# Mutating a nanobody against a Marinitoga DUF1667 protein

The starting design is a nanobody that rests its three CDR loops and part of its framework against a helix and neighbouring loops of a DUF1667 domain-containing protein from Marinitoga.

Target sequence: MSSSQNLVKELTCVRCPLGCKVRIEYTEELEVIDVAGNKCPRGREYAIQEISDPHRILVTSVKVKNGKYPLASIKTTEAIPLRLFDEAMRIIEKLEIEAPVKMGDIIIENFLDTGANLIVTRSIERL

Starting nanobody: DVQLVESGGGLVQPGGSLRLSCAASESIASLSLVAWYRQGPGEQRELVAVILSNGGTVYADSVKGRFTISRDNAKNMVYLLMSNLRPEDTAVYYCNRVSYRPWGQGTQVTVSS

The two are predicted to dock like this:
């Protein structure tokens, strides 16, 4: 490798209703050099976050004790850093909640200090 | 931000016991979780045990039945009681609220005959 080069990525912003195309230029060390094409500040913020620390909503299942079904669907209430997903899954796979559960029930508040809650997305009745 | 400081490590013989302490700078009652991690020589850091704000616990399979995590909200302390220690438990042990926050110095546990 004879020289370092800037990297360029094009993204479609999901925070704008019209889906602005945003071009971001950054270094191999993930330092932002330029952001263009955004029509509002949220497009710039989205592009910077997506390069450096992408966030996603975690959607998965958790074991249910004494329920009509053995698993309940669950999600985080907000997007959380993708880098936390492995840790989140290790905790969730060992977790068991007691039926009955109702849609919207909070399993863990402020999950992994992200500000997001882990909630049930399907009600499950007790056996 | 809450600071967590590990202590209680040392040299112990196989089969021995050791209790690690995690001292918090602020009340732990409101923390969603506190976890112990460890990193052995040349290994990646791994989750060992978790205690949730509601008292629930989660353990790695490699330590289940031998280690016990507990909390004392009045003292702002989290403990890891390690029993029946093995050479494979030799590592630097860290407590943290989540893996993405800065790690402390850790406390060395060495299990050797």
């Amino acid at each position: 490798m004879s020289s370092s080069q800037n990297l360029v990525k094009e993204l479609t912003c999901v925070r704008c209703p019209l889906g602005c195309k945003v071009r971001i230029e950054y270094t191999e060390e993930l330092e932002v050099i330029d952001v263009a094409g955004n029509k509002c500040p949220r497009g710039r913020e989205y592009a910077i976050q997506e390069i450096s620390d992408p966030h996603r909503i975690l959607v998965t299942s958790v074991k249910v004790k004494n329920g009509k079904y053995p698993l309940a669907s669950i999600k985080t209430t907000e997007a959380i850093p993708l880098r936390l997903f492995d840790e989140a899954m290790r905790i969730i796979e060992k977790l068991e909640i007691e039926a009955p559960v109702k849609m919207g029930d909070i399993i863990i508040e402020n999950f992994l200090d992200t500000g997001a809650n882990l909630i049930v997305t399907r009600s499950i009745e007790r056996l | 931000d809450v600071q967590l400081v590990e202590s209680g490590g040392g040299l112990v013989q196989p089969g021995g016991s050791l209790r690690l302490s995690c001292a918090a700078s602020e009340s732990i009652a409101s923390l969603s979780l506190v976890a112990w991690y460890r990193q052995g020589p040349g290994e990646q850091r791994e989750l060992v045990a978790v205690i949730l704000s509601n008292g629930g616990t989660v353990y790695a399979d490699s330590v289940k039945g031998r280690f016990t995590i507990s909390r004392d909200n009045a003292k702002n302390m989290v403990y890891l009681l390690m029993s029946n220690l093995r050479p494979e438990d030799t590592a630097v042990y860290y407590c943290n609220r989540v893996s993405y926050r800065p790690w402390g110095q850790g406390t060395q546990v060495t299990v050797s005959s």

Residues are numbered sequentially along each chain, not by an antibody scheme. All structures and binding outcomes here come from computation, and none has been measured.

Along the helix, binder Y100 lies against target R83 and L84, binder Y37 and S99 hydrogen-bond to target E87, binder V50 covers target I91, and binder V58 and D61 meet target K94. In the adjacent loop, target I108 touches binder L52, target N110 hydrogen-bonds to binder S32, and target D113 forms salt bridges with binder R97 and R101.

## R97G and Y100F

Problem: What happens when CDR3 loses an arginine through R97G and a hydroxyl through Y100F?

Solution: Predicted affinity is lower than for the starting design, which remains the baseline, the best design so far. Binder R97 pairs with target D113, and binder Y100 hydrogen-bonds to that residue's backbone. The mutant cannot be placed reliably, perhaps because it lacks both polar groups.

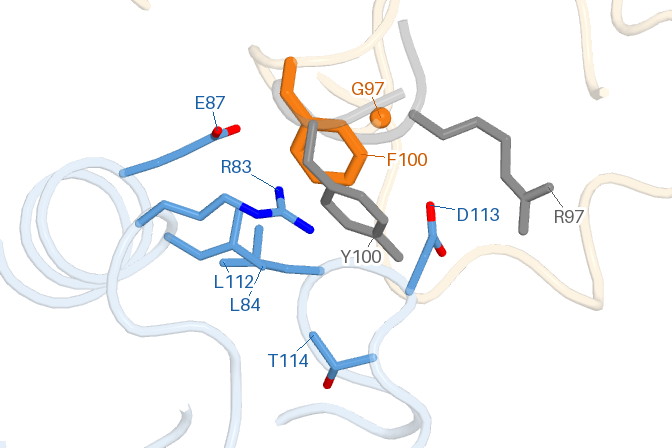
R97G and Y100F near target R83, L84 and D113, with old side chains gray, new ones orange and target residues blue. Each close-up shows one of several predicted models, with close polar atoms joined by dashes; the text follows the consensus of the predictions, so the two can differ.

## L33R and R101K

Problem: How does L33R in CDR1 fare alongside R101K in CDR3?

Solution: The pair is predicted to be deleterious. In the baseline, binder L33 grazes target I91 and L112, while binder R101 pairs with target D113. A charge beside those hydrophobic residues may be costly, but the mutant's placement is too uncertain to tell.

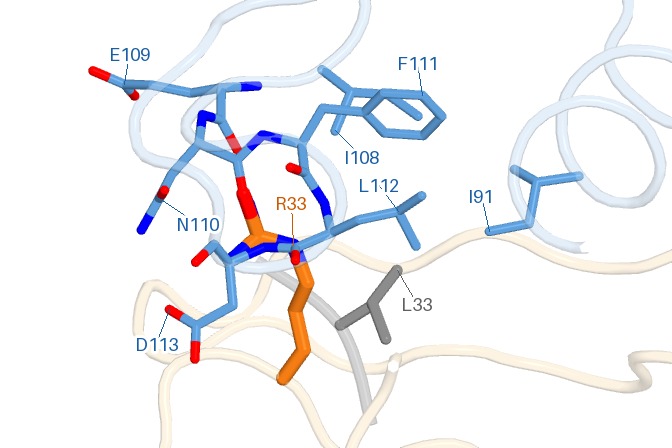
L33R near target I91, F111 and L112.

## Y59R

Problem: What comes of Y59R, which trades an aromatic ring in CDR2 for a positive charge?

Solution: The modelled interface deteriorates. Binder Y59 only brushes target K94, yet the mutant has no dependable binding position. Repulsion from that lysine is possible, though so slight a contact explains little.

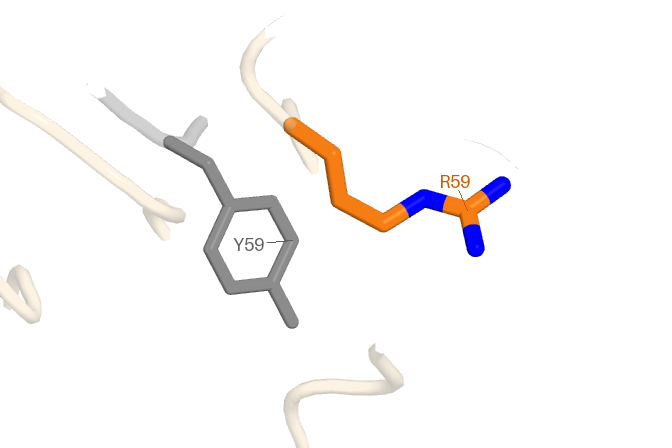
Y59R, with no target residue close enough to draw.

## V98N

Problem: Does CDR3 gain or lose from the polar amide of V98N?

Solution: Predicted affinity is higher, and V98N enters the baseline. The valine rests against target L112 and D113. The asparagine sits against target L84 and L112 and hydrogen-bonds to the L112 backbone. Giving that backbone a partner appears to outweigh the loss of binder Y100's bond to the backbone of target D113.

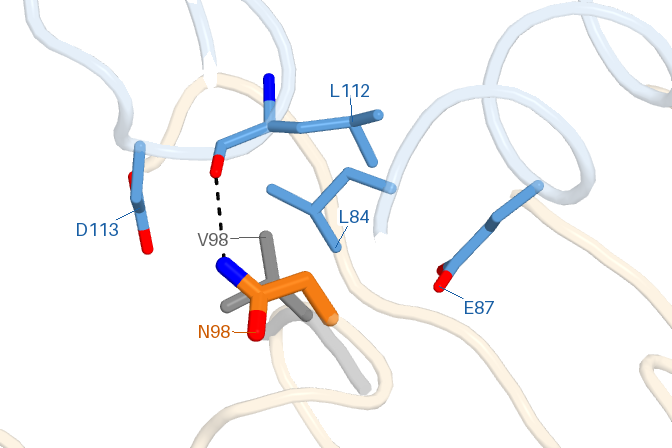
V98N among target L84, E87, L112 and D113.

## Y59F

Problem: What does removing a CDR2 hydroxyl with Y59F do?

Solution: The mutation is predicted to be neutral, and the baseline keeps tyrosine. Either ring just skims target K94. Taken with Y59R, this suggests that the hydroxyl is dispensable when an uncharged ring remains.

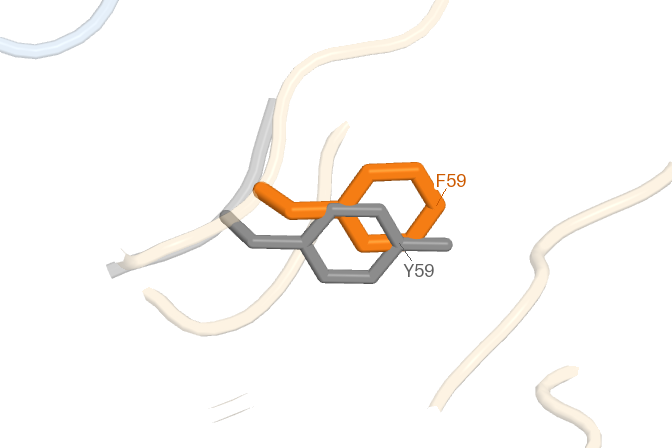
Y59F, with no target residue within drawing range.

## Y100S and R101G

Problem: How does CDR3 respond when Y100S and R101G shrink two neighbours?

Solution: Together they are predicted to be harmful. Binder S100 hydrogen-bonds to target R83 but gives up the ring's packing against target R83 and L84. Binder G101 loses the salt bridge to target D113. Either loss could be responsible.

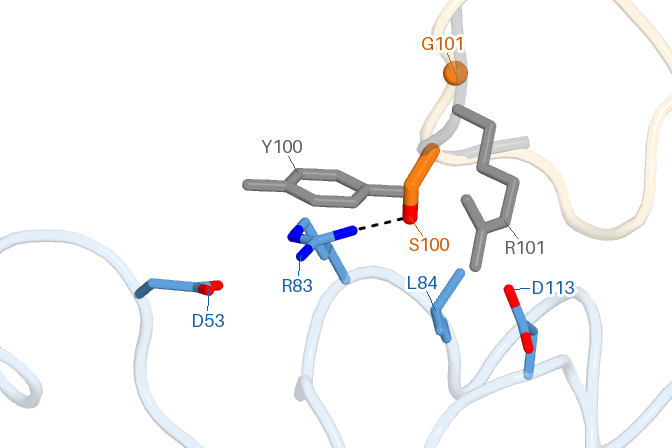
Y100S and R101G near target D53, R83, L84 and D113.

## Y100F

Problem: What is the effect of Y100F alone in CDR3?

Solution: Predicted affinity is about the same, so tyrosine stays. Phenylalanine covers target R83 and L84 as tyrosine does, suggesting that the ring does most of the work in this baseline.

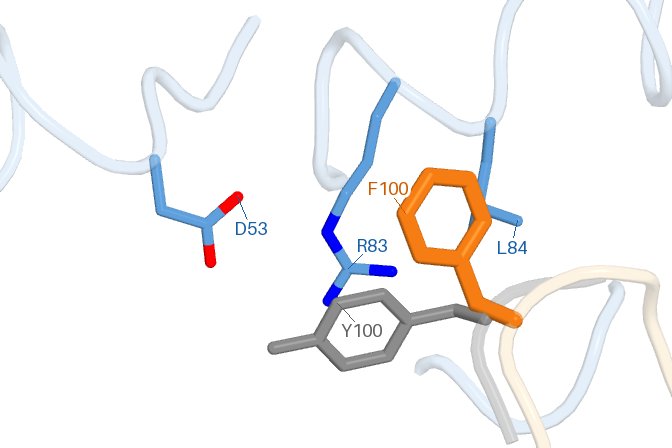
Y100F beside target D53, R83 and L84.

## Y100R

Problem: What if Y100R puts a long, charged side chain there?

Solution: Predicted affinity is much lower. The ring that lies on target R83 and L84 is gone, and no trustworthy pose emerges. Arginine probably replaces that flat surface poorly and may repel target R83.

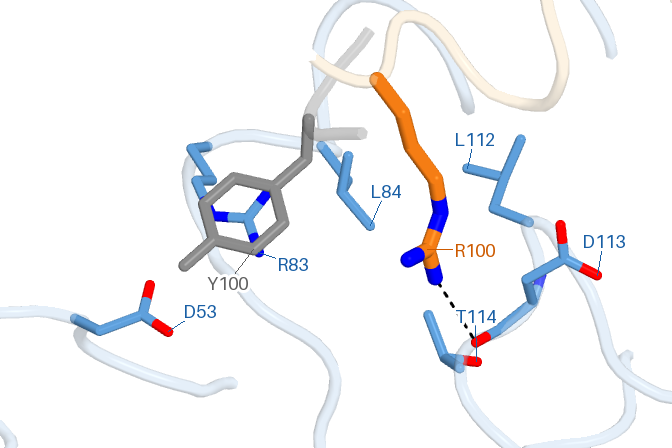
Y100R near target D53, R83, L84 and D113.

## L31R and G56I

Problem: What follows from combining L31R in CDR1 with G56I in CDR2?

Solution: The modelled interface improves, and both mutations join the baseline. Neither original residue has a lasting target contact. Now the backbone of binder R31 hydrogen-bonds to target N110, which binder S32 releases, and binder I56 lightly touches target L95.

Binder S53 and N54 also gain hydrogen bonds to the backbones of target E109 and I107, respectively. The benefit may come from this reseating along the target loop, though neither mutation can be credited alone.

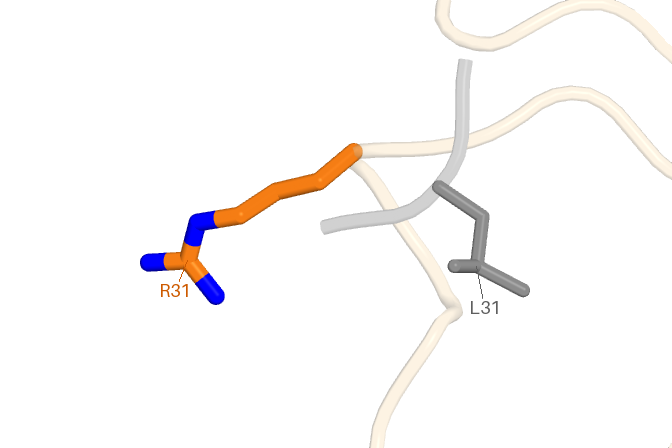
L31R with the old binder laid onto the new pose and no target residue close enough to draw.

## L33V and N98G

Problem: How do smaller residues, L33V in CDR1 and N98G in CDR3, affect the design?

Solution: They are predicted to be strongly deleterious. In the baseline, binder L33 lies against target F111 and L112, and binder N98 touches target L84 and bonds to the backbone of target L112. The mutant finds no convincing position, plausibly because two supports around target L112 are trimmed at once.

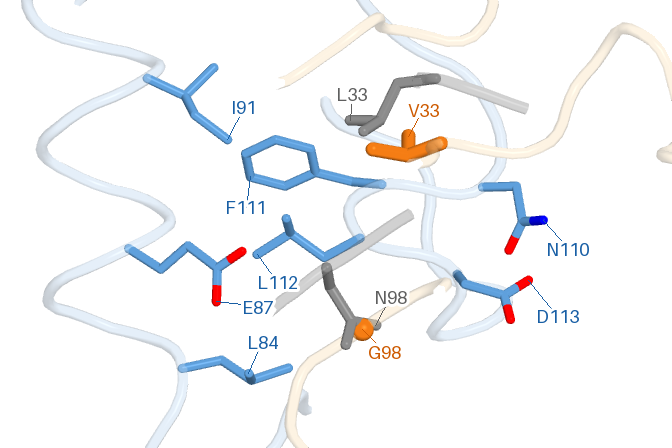
L33V and N98G near target L84, F111 and L112.

## S30R

Problem: Does adding a positive charge to CDR1 with S30R matter?

Solution: It is predicted to be harmless but brings no gain, and it is not kept. Neither side chain engages the target consistently, although binder I56 settles more closely against target L95.

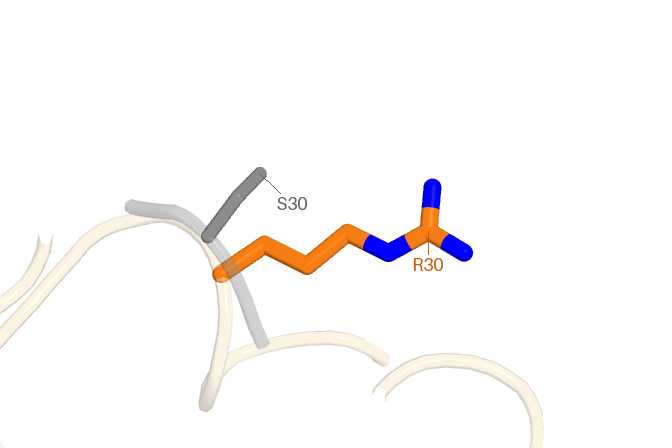
S30R, with no target residue near enough to show.

## L33Q

Problem: What happens when L33Q makes this CDR1 position polar?

Solution: The mutation is predicted to be beneficial and is carried into the baseline. Leucine offers only packing against target F111 and L112. Glutamine stays against target L112 and hydrogen-bonds to its backbone, echoing binder N98. Elsewhere, binder L52 gains contact with target I91, and binder Y100 touches and hydrogen-bonds to target D53. A neutral amide seems well suited to this loop's accessible backbone.

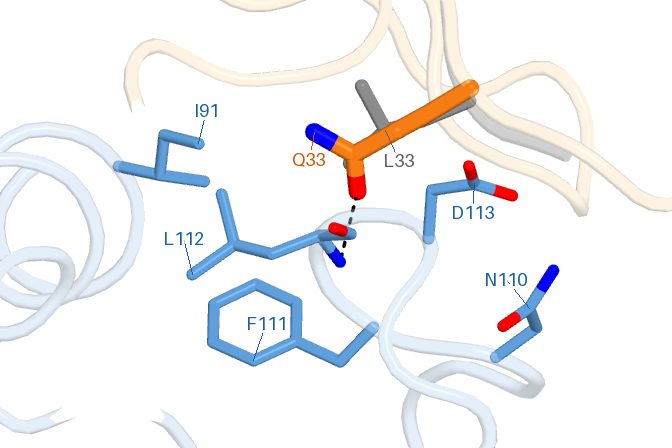
L33Q near target I91, F111 and L112.

## Q33R and L52W

Problem: How do the bulkier Q33R in CDR1 and L52W in CDR2 perform together?

Solution: The modelled interface deteriorates sharply, despite new contacts. Binder R33 forms a salt bridge with target E87, and binder W52 reaches target F111. However, the bonds from binder positions 33 and 53 to the backbones of target L112 and E109 disappear. The added bulk may disturb the fit along the loop.

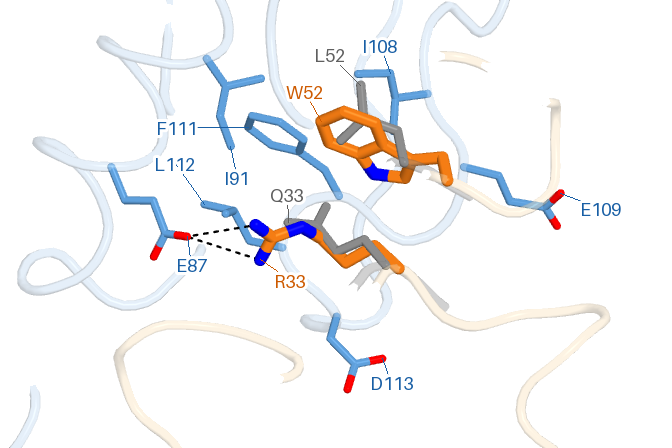
Q33R and L52W among target E87, I91, I108, F111 and L112.

## Q33F

Problem: What does an aromatic ring, through Q33F, do in CDR1?

Solution: Predicted affinity is lower. Phenylalanine presses against target I91, L112 and D113 but cannot make glutamine's bond to the target backbone. Since leucine also trails glutamine, that bond appears to be worth more than hydrophobic contact here.

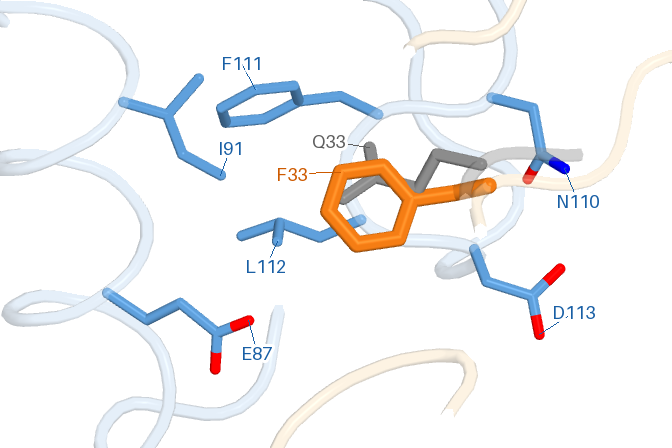
Q33F near target I91, L112 and D113.

## V50I and S53G

Problem: What results from two small CDR2 mutations, V50I and S53G?

Solution: The combination is predicted to be very harmful. Isoleucine meets target I91 as valine does, but glycine loses serine's bond to the backbone of target E109. Binder R31 also loses its bond to target N110. The contacts point toward S53G, although crowding from V50I cannot be excluded.

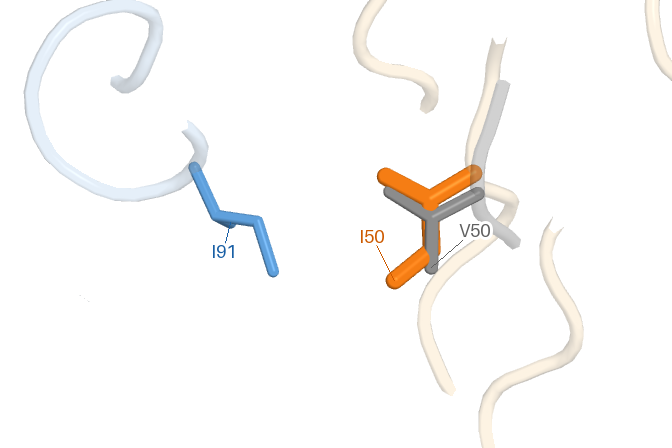
V50I beside target I91.

## R31Y

Problem: How does R31Y, exchanging a CDR1 charge for a ring, turn out?

Solution: The modelled interface deteriorates. In the current baseline, binder R31 makes a salt bridge with target E109 as well as its backbone bond to target N110. Tyrosine merely grazes target D113. Binder S32 returns to target N110, while binder Q33 and S53 lose their bonds to the target backbone, suggesting that arginine helps seat both CDR1 and CDR2.

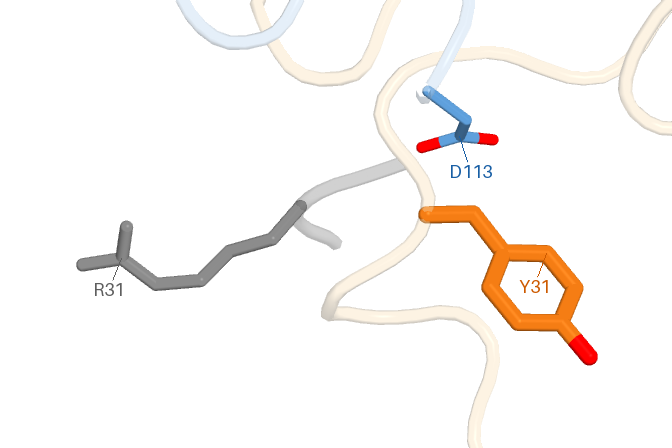
R31Y near target D113, with the old binder laid onto the new pose.

## N54Y and R101N

Problem: What is the net effect of N54Y in CDR2 and R101N in CDR3?

Solution: Predicted affinity is essentially unchanged, and the baseline stands. Binder Y54 trades a bond to the backbone of target I107 for packing and a hydrogen bond with target E109. Binder N101 loses the salt bridge to target D113. Among other shifts, binder Y100 moves its hydrogen bond from target D53 to the backbone of target R83. Gains and losses may cancel.

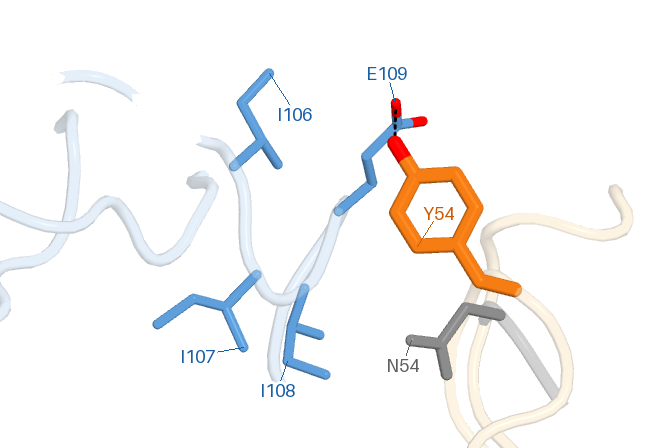
N54Y beside target I107, I108 and E109.

## What this target wants from a binder

The best design carries L31R, L33Q, G56I and V98N. Its predicted affinity is much higher than the starting design's, and its interface is modelled with confidence.

Final nanobody: DVQLVESGGGLVQPGGSLRLSCAASESIASRSQVAWYRQGPGEQRELVAVILSNGITVYADSVKGRFTISRDNAKNMVYLLMSNLRPEDTAVYYCNRNSYRPWGQGTQVTVSS

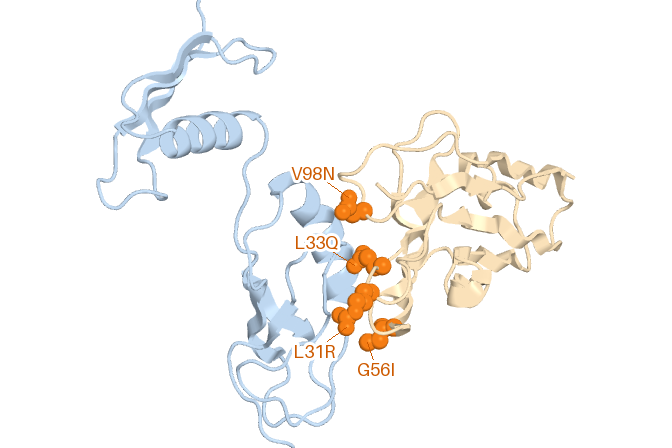
The final complex, with the target pale blue, the binder pale orange and side chains that differ from the start as orange spheres.

The predictions favor hydrogen bonds to the backbone of the target's I107–D113 loop. The clearest evidence is for neutral amides at binder positions 33 and 98, both bonding to target L112. Arginine at binder position 31 is also favored, and the small, polar binder S53 and N54 extend the network.

On the helix, the predictions favor an aromatic ring at binder position 100, over target R83 and L84. Hydrophobic binder V50, L52 and V58 surround target I91, and binder Y37 and S99 bond to target E87. Binder D61 pairs with target K94, and binder R97 and R101 with target D113. Apart from position 100, none of these is tested alone, and R101 can be replaced without predicted cost when N54Y accompanies it.

The predictions disfavor arginine at binder positions 59 and 100, phenylalanine at 33 and tyrosine at 31. They also count against enlarging 33 and 52 together, and against every tested pair that turns a polar contact residue into glycine.